How does a nanobody grip a surface where greasy side chains lie right beside small polar and charged ones? That was the problem posed by a DUF2922 family protein from Bacillota, at a site built from helices, strands and a loop. Covering hydrocarbon is generally rewarded, whereas stripping water from a polar group carries a cost.

The target had this sequence: MKVLELKFDTEIGKIVTISISDPKPNLTPDQIKTAMTAIIDSDVFHKEGYKFTAINQARIVARDVTEFDLMS

The starting nanobody had this one: EVQLVESGGRLVRTGGSLRLSCAASGSISSFDILGWFRQAPGKEREVVALILSNDAFTWHADFVKGRFTISRDNAKNTVYLQMNSLKPEDTAVYYCAAINISLSYSYWGQGTQVTVSS

In silico complex, binder last:
């Protein structure tokens, strides 16, 4: 399972993460930057009067699990 | 100028389903963000689901996880919100929005009331 984490700076100094589960394959950096810029400029996620001010980071986090049969 | 008109809001019982439609007077294929928002009495407006970057990203809020699905039909200039397994907590006025970043415009509908009875 993969999660795309979009991390934003906020006007109060906290970093906020918006997580997208199972992102489409082959996302490009330009698509991610465009989406994050749109989120900042539109202020769609603002809460209690503060808003996102800048892109901090974007990353895909994947967890792979290999179970070993240790035979009990 | 684009006008958005929501429809489909009505009274439903807990566990029911409802599909909201947002008809646009012009093309929605050029907008950076298409979304559904809701506002319950006495609460701040909150984002429910978004389509970003021409369908590259679809995001749904955790409080609707697995129950609501945003979609669009560009040929009909319409955005949809399929709402399943409705709860009384979903009672709100639902708004659709279309946002174009490069032109610094955002368009919002007037809202449609969804009421979920227990």
């Amino acid at each position: 399972m993969k999660v795309l984490e979009l991390k934003f700076d906020t006007e109060i100094g906290k970093i906020v993460t918006i997580s997208i589960s199972d992102p489409k394959p082959n996302l490009t950096p330009d698509q991610i930057k465009t989406a994050m810029t749109a989120i900042i400029d539109s202020d769609v996620f603002h809460k209690e009067g503060y808003k996102f001010t800048a892109i901090n980071q974007a990353r895909i986090v994947a967890r792979d699990v290999t179970e070993f049969d240790l035979m009990s | 100028e684009v006008q958005l008109v929501e429809s489909g809001g009505r009274l439903v019982r807990t566990g029911g389903s409802l599909r909201l439609s947002c008809a646009a007077s012009g093309s929605i294929s050029s907008f950076d963000i298409l979304g559904w928002f809701r506002q319950a009495p006495g609460k701040e407006r909150e984002v429910v689901a978004l389509i970003l970057s021409n369908d590259a990203f679809t995001w749904h809020a955790d409080f609707v996880k697995g129950r609501f699905t945003i979609s669009r039909d560009n040929a009909k200039n319409t955005v949809y919100l399929q709402m399943n397994s409705l709860k009384p907590e979903d009672t709100a006025v639902y708004y659709c929005a279309a946002i174009n970043i490069s032109l610094s415009y955002s368009y919002w509908g007037q809202g449609t009331q969804v009421t979920v009875s227990s």

Residues are numbered sequentially along each chain, not by an antibody scheme, and all substitutions were in the binder. Every structure and binding effect here came from computation rather than measurement.

In the first trial, the W59S substitution compromised predicted affinity for the target. W59, in CDR2, had rested against target residues I18, I20 and F45, and with serine the nanobody could not be placed reliably. Presumably a small hydroxyl side chain left that hydrophobic patch uncovered.

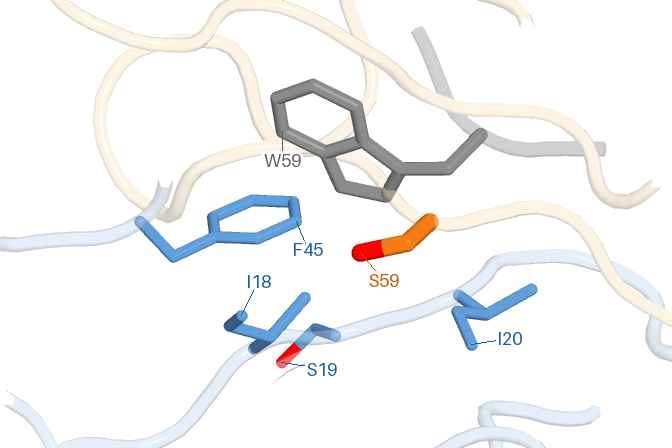
W59S is shown with target I18, S19, I20 and F45, the old side chain in gray, the new in orange and the target residues in blue. Dashes in these pictures mark polar contacts in a single prediction; some don't hold up in repeat predictions, and the text doesn't count them.

Versus the best design so far, still the starting one, S53T was predicted to bind worse. The CDR2 serine had hydrogen-bonded to the backbone of target Q31, and the variant had no dependable pose. Threonine retains a hydroxyl, so its extra methyl may have been hard to accommodate.

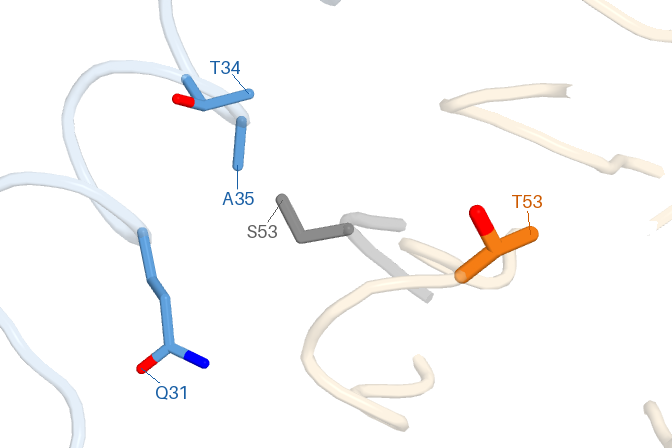
S53T is laid onto the earlier pose, beside target Q31, T34 and A35.

Engineered into the same design, L52Q+F57V loosened modelled binding. In CDR2, L52 had touched target A35 and I39, while F57 had nestled among target L4, I20, L27, Q31, I32 and A35. No convincing complex emerged. Added polarity or lost bulk could each have hurt in such greasy surroundings.

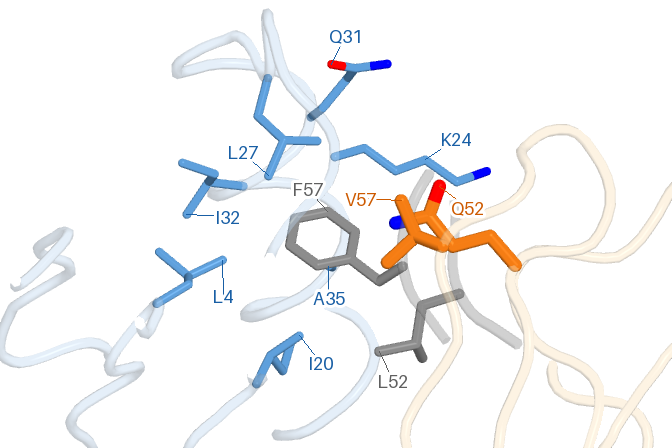
L52Q+F57V is overlaid on the earlier pose, with target L4, I20, L27, Q31, I32 and A35.

L52W, on its own, made the nanobody bind worse in the prediction. Its placement became uncertain, suggesting that the space leucine had occupied against target A35 and I39 was too small for an indole ring.

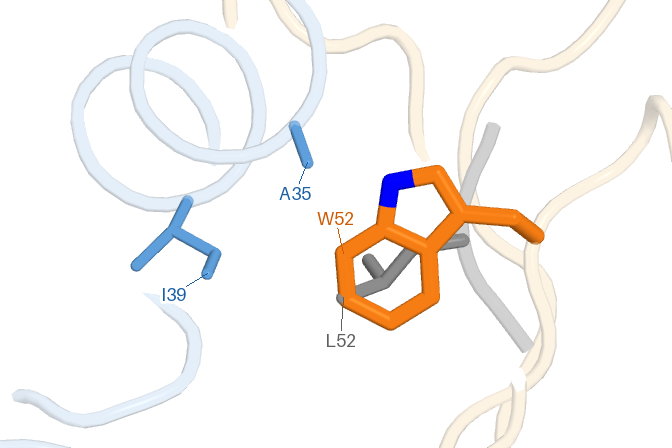
L52W is superimposed on the earlier pose, next to target A35 and I39.

In comparison to the best design so far, the binder carrying D55T showed a computed loss of affinity. D55, in CDR2, had hydrogen-bonded to target K24 through its own backbone, and the variant lacked a trustworthy pose. Threonine has the same backbone, so that contact did not explain the loss.

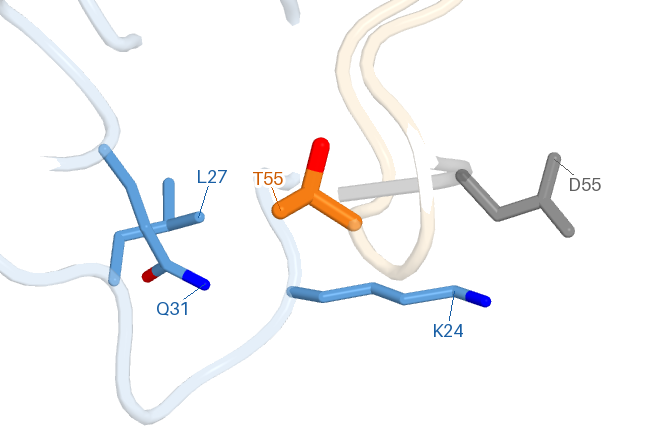
D55T is shown near target K24, L27 and Q31.

From what the model said, I99Y likely enhanced binding. Isoleucine at this CDR3 position had reached only target S42, whereas tyrosine lay across A38, D41 and S42. Binder I33 also picked up target I39, and binder I101 traded target D41 for T37. A broad ring with a polar tip plausibly suited this partly polar stretch of helix. I99Y was carried forward.

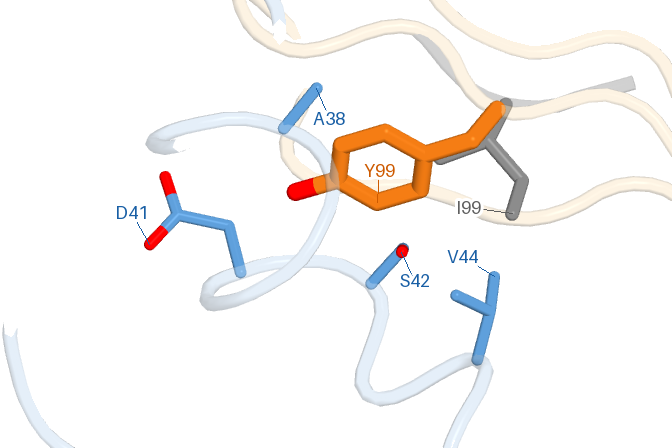
I99Y is shown against target A38, D41, S42 and V44.

On that background, the I33L+F57M substitutions boosted predicted affinity. Leucine in CDR1 kept isoleucine's contacts with target A38 and I39 and added V44. Methionine held on to target L4, I20, L27 and A35 but gave up Q31 and I32. Binder D32, L52 and S53 gained packing against target T34, A35 and Q31, respectively. Reshaping these side chains while keeping them hydrophobic may have improved the fit, though neither could be credited alone. Both joined I99Y in the best design so far.

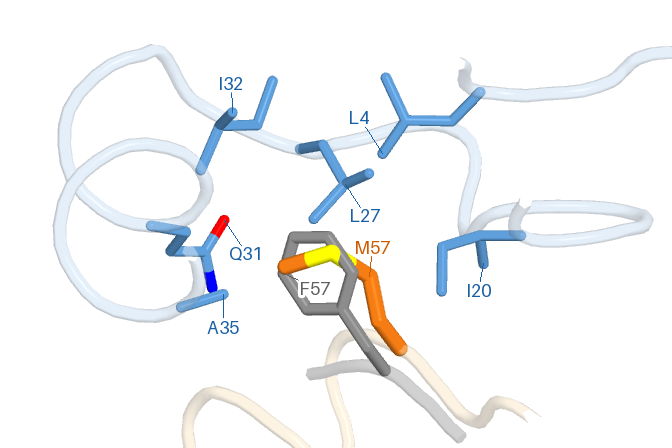
F57M is shown among target L4, I20, L27, Q31, I32 and A35.

Versus this updated design, S106K was expected to bind about equally well. The CDR3 serine had only grazed target S42, while lysine leaned on it and hydrogen-bonded to its backbone. Perhaps restraining a flexible, well-hydrated side chain cost as much as the contact repaid. The lysine was not kept.

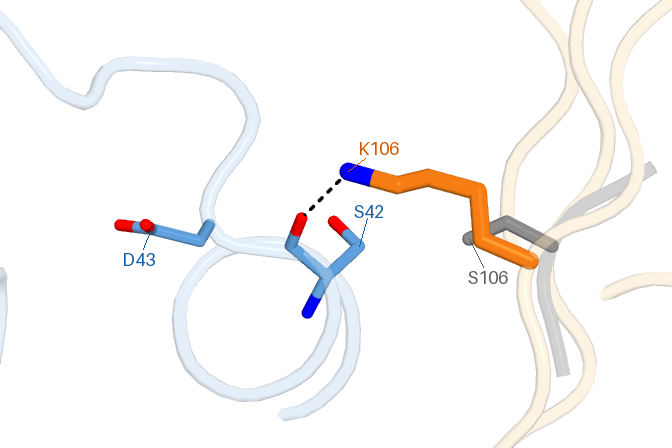
S106K is shown beside target S42 and D43.

Introduced into the best design so far, D32G+L33I weakened modelled binding. Glycine lost the aspartate's contact with target T34, and the restored isoleucine no longer reached target V44. Binder L52 let go of target A35, while binder S53 lost its packing on target Q31 and its hydrogen bond to the A35 backbone. These CDR1 changes seemed to unsettle CDR2, but their shares could not be separated.

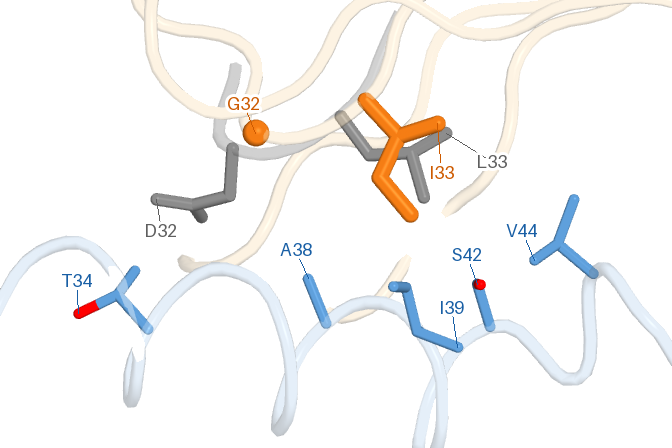
D32G+L33I is shown with target T34, A38, I39, S42 and V44.

S53H+I101Y made the nanobody a poorer binder by prediction. Histidine still touched and hydrogen-bonded to target Q31, but lacked serine's bond to the A35 backbone. In CDR3, I101 had covered target T34, T37 and A38, whereas tyrosine met T37 and D41. Binder D32 and L33 lost target T34 and A38, respectively, and new contacts with target V44 and K24 apparently did not compensate. Either substitution might have been responsible.

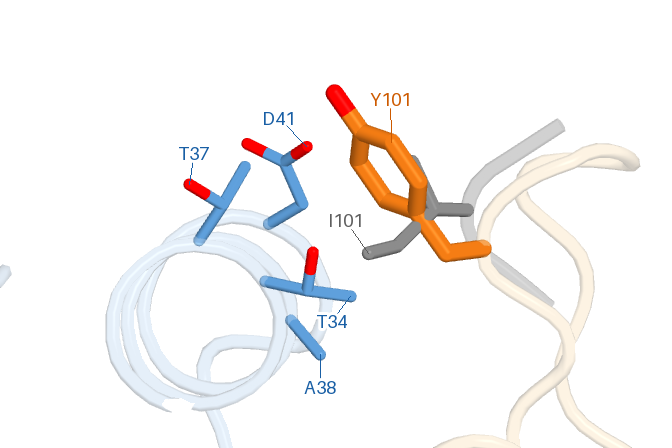
I101Y is shown alongside target T34, T37, A38 and D41.

Compared with the best design so far, the binder carrying A56V showed a drop in predicted affinity. Alanine in CDR2 had merely brushed target K24, L27 and Q31. Valine pressed on the latter two, but binder S53 lost its packing on target Q31, and binder M57 lost target A35. The added bulk may have displaced its neighbours.

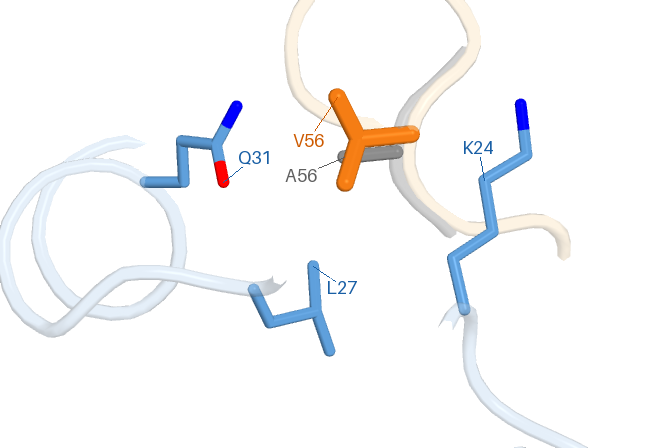
A56V is shown near target K24, L27 and Q31.

According to the model, Y99S likely diminished binding. Where tyrosine had spanned target A38, D41 and S42, serine scarcely reached S42. A hydroxyl alone seemed insufficient without the ring's length and surface.

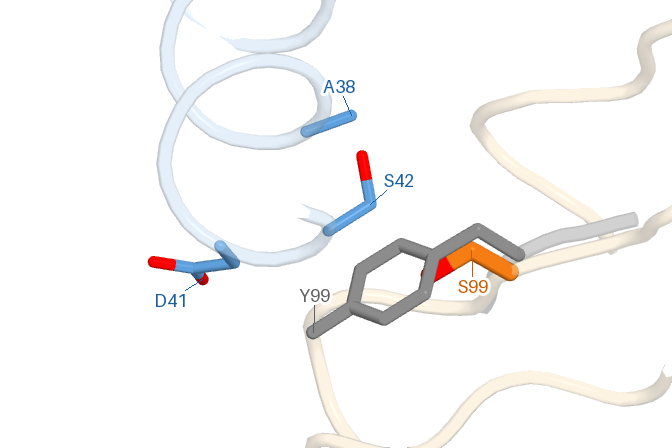
Y99S is shown facing target A38, D41 and S42.

The Y99I substitution, a return to the original residue, severely compromised predicted affinity. Isoleucine again contacted only target S42. Binder D32 lost target T34, binder L33 lost target I39, and binder S53 lost its bond to the target's A35 backbone. A new salt bridge from binder E46 to target K47, and contacts from binder I101 to target D41 and S42, did not make up the difference. Tyrosine may therefore have helped seat the other loops, although why isoleucine fared worse than serine remained uncertain.

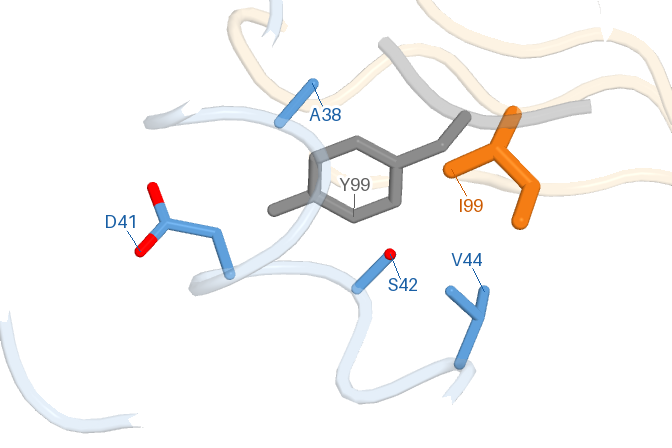
Y99I is shown with target A38, D41, S42 and V44.

Versus the best design so far, D32L was computed to bind far worse. The aspartate had rested on target T34, and with leucine no reliable arrangement was found. That modest contact did not explain so large an effect; aspartate might also have supported the shape of CDR1.

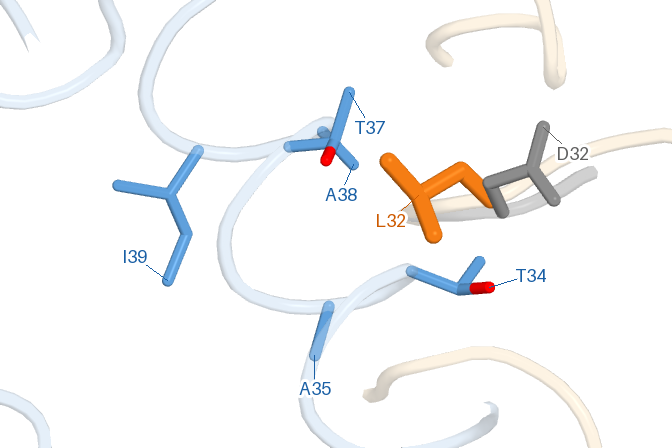
D32L is laid onto the earlier pose, with target T34, A35, T37, A38 and I39.

Built into the best design so far, S53Y loosened predicted binding. Like histidine, tyrosine touched and hydrogen-bonded to target Q31 but forfeited the bond to the A35 backbone. Again binder D32 left target T34, while binder A56 gained a backbone-to-backbone hydrogen bond with target K24. Taken with threonine and histidine, this suggested that serine's smallness let its hydroxyl approach the helix.

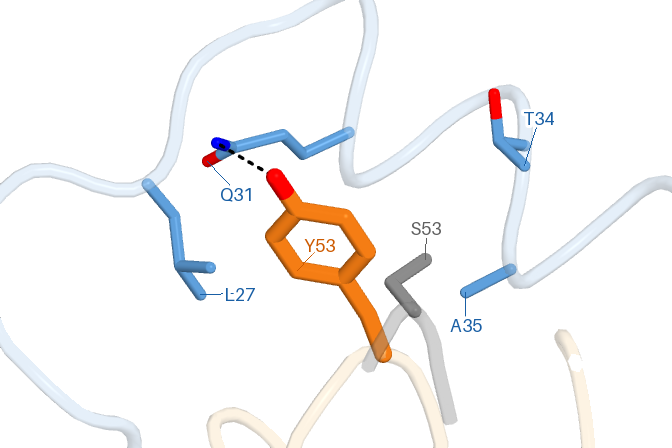
S53Y is shown beside target L27, Q31, T34 and A35.

T58V made the nanobody bind much the same in the prediction, and was not adopted. Threonine and valine at this CDR2 position both only skimmed target I20, so exchanging a hydroxyl for a methyl probably changed little at the interface.

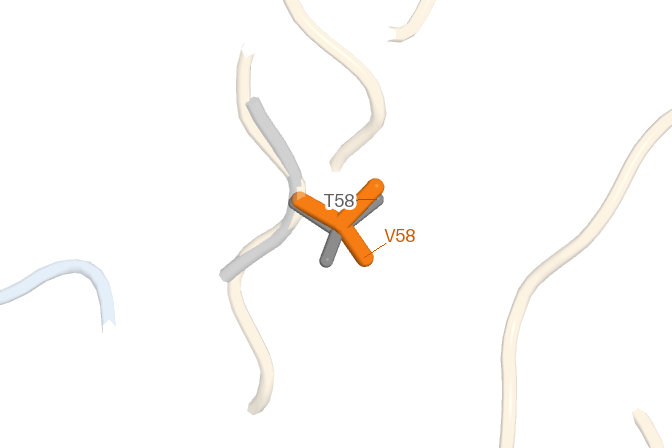
T58V is shown with no target residue close enough to be drawn.

In comparison to the best design so far, the binder carrying D32L+W59I showed a large loss of computed affinity. D32 had met target T34, and W59 had covered target I18, I20 and F45; the variant could not be positioned with confidence. Since D32L alone had already been very costly, the effect of W59I stayed unknown.

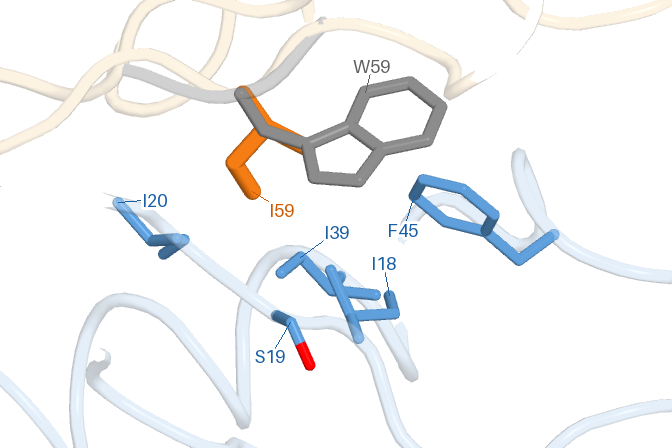
W59I is shown among target I18, S19, I20, I39 and F45.

From what the model said, W59H likely reduced binding. Histidine kept target I18 and hydrogen-bonded to the backbone of target S19, but abandoned I20 and F45. Binder V47 gained target V44, while binder S53 lost its packing on target Q31. As with serine here, a smaller, more polar side chain seemed a poor replacement for tryptophan's broad face.

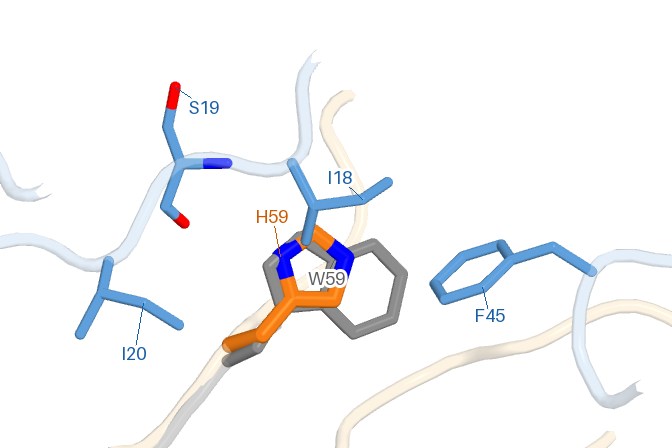
W59H is shown against target I18, S19, I20 and F45.

The best design overall thus carried I33L+F57M+I99Y. It was predicted to bind far better than the starting nanobody, with moderate confidence in the modelled interface.

Its sequence was: EVQLVESGGRLVRTGGSLRLSCAASGSISSFDLLGWFRQAPGKEREVVALILSNDAMTWHADFVKGRFTISRDNAKNTVYLQMNSLKPEDTAVYYCAAYNISLSYSYWGQGTQVTVSS

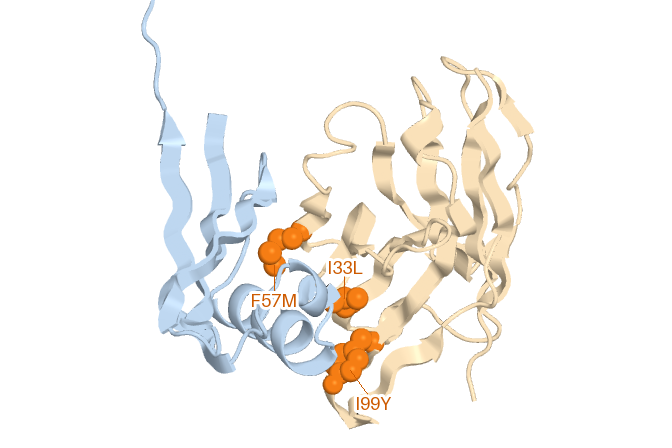
The whole final complex is shown with the target in pale blue, the binder in pale orange and the side chains changed by I33L+F57M+I99Y as orange spheres.

So what did this target want from a binder? The predictions favored a hydrophobic centre, with the binder's large aromatic W59 over target I18, I20 and F45, and its medium-sized L52 against target A35 and I39. They favored binder L33 and M57 as a pair, the former reaching target A38, I39 and V44, the latter L4, I20, L27 and A35. Binder F37, V47 and L50 covered target V44 and F45 but were never varied. Along the target's more polar helical surface, the preference was for tyrosine at binder position 99, a small hydrogen-bonding serine at 53 and aspartate at 32, with I101 lying alongside.

The predictions argued against shrinking binder positions 59 or 99, adding bulk at 52, 53 or 56, and placing leucine at 32 or threonine at 55. Nor did they reliably reward a new hydrogen bond or salt bridge, especially when established packing was lost with it.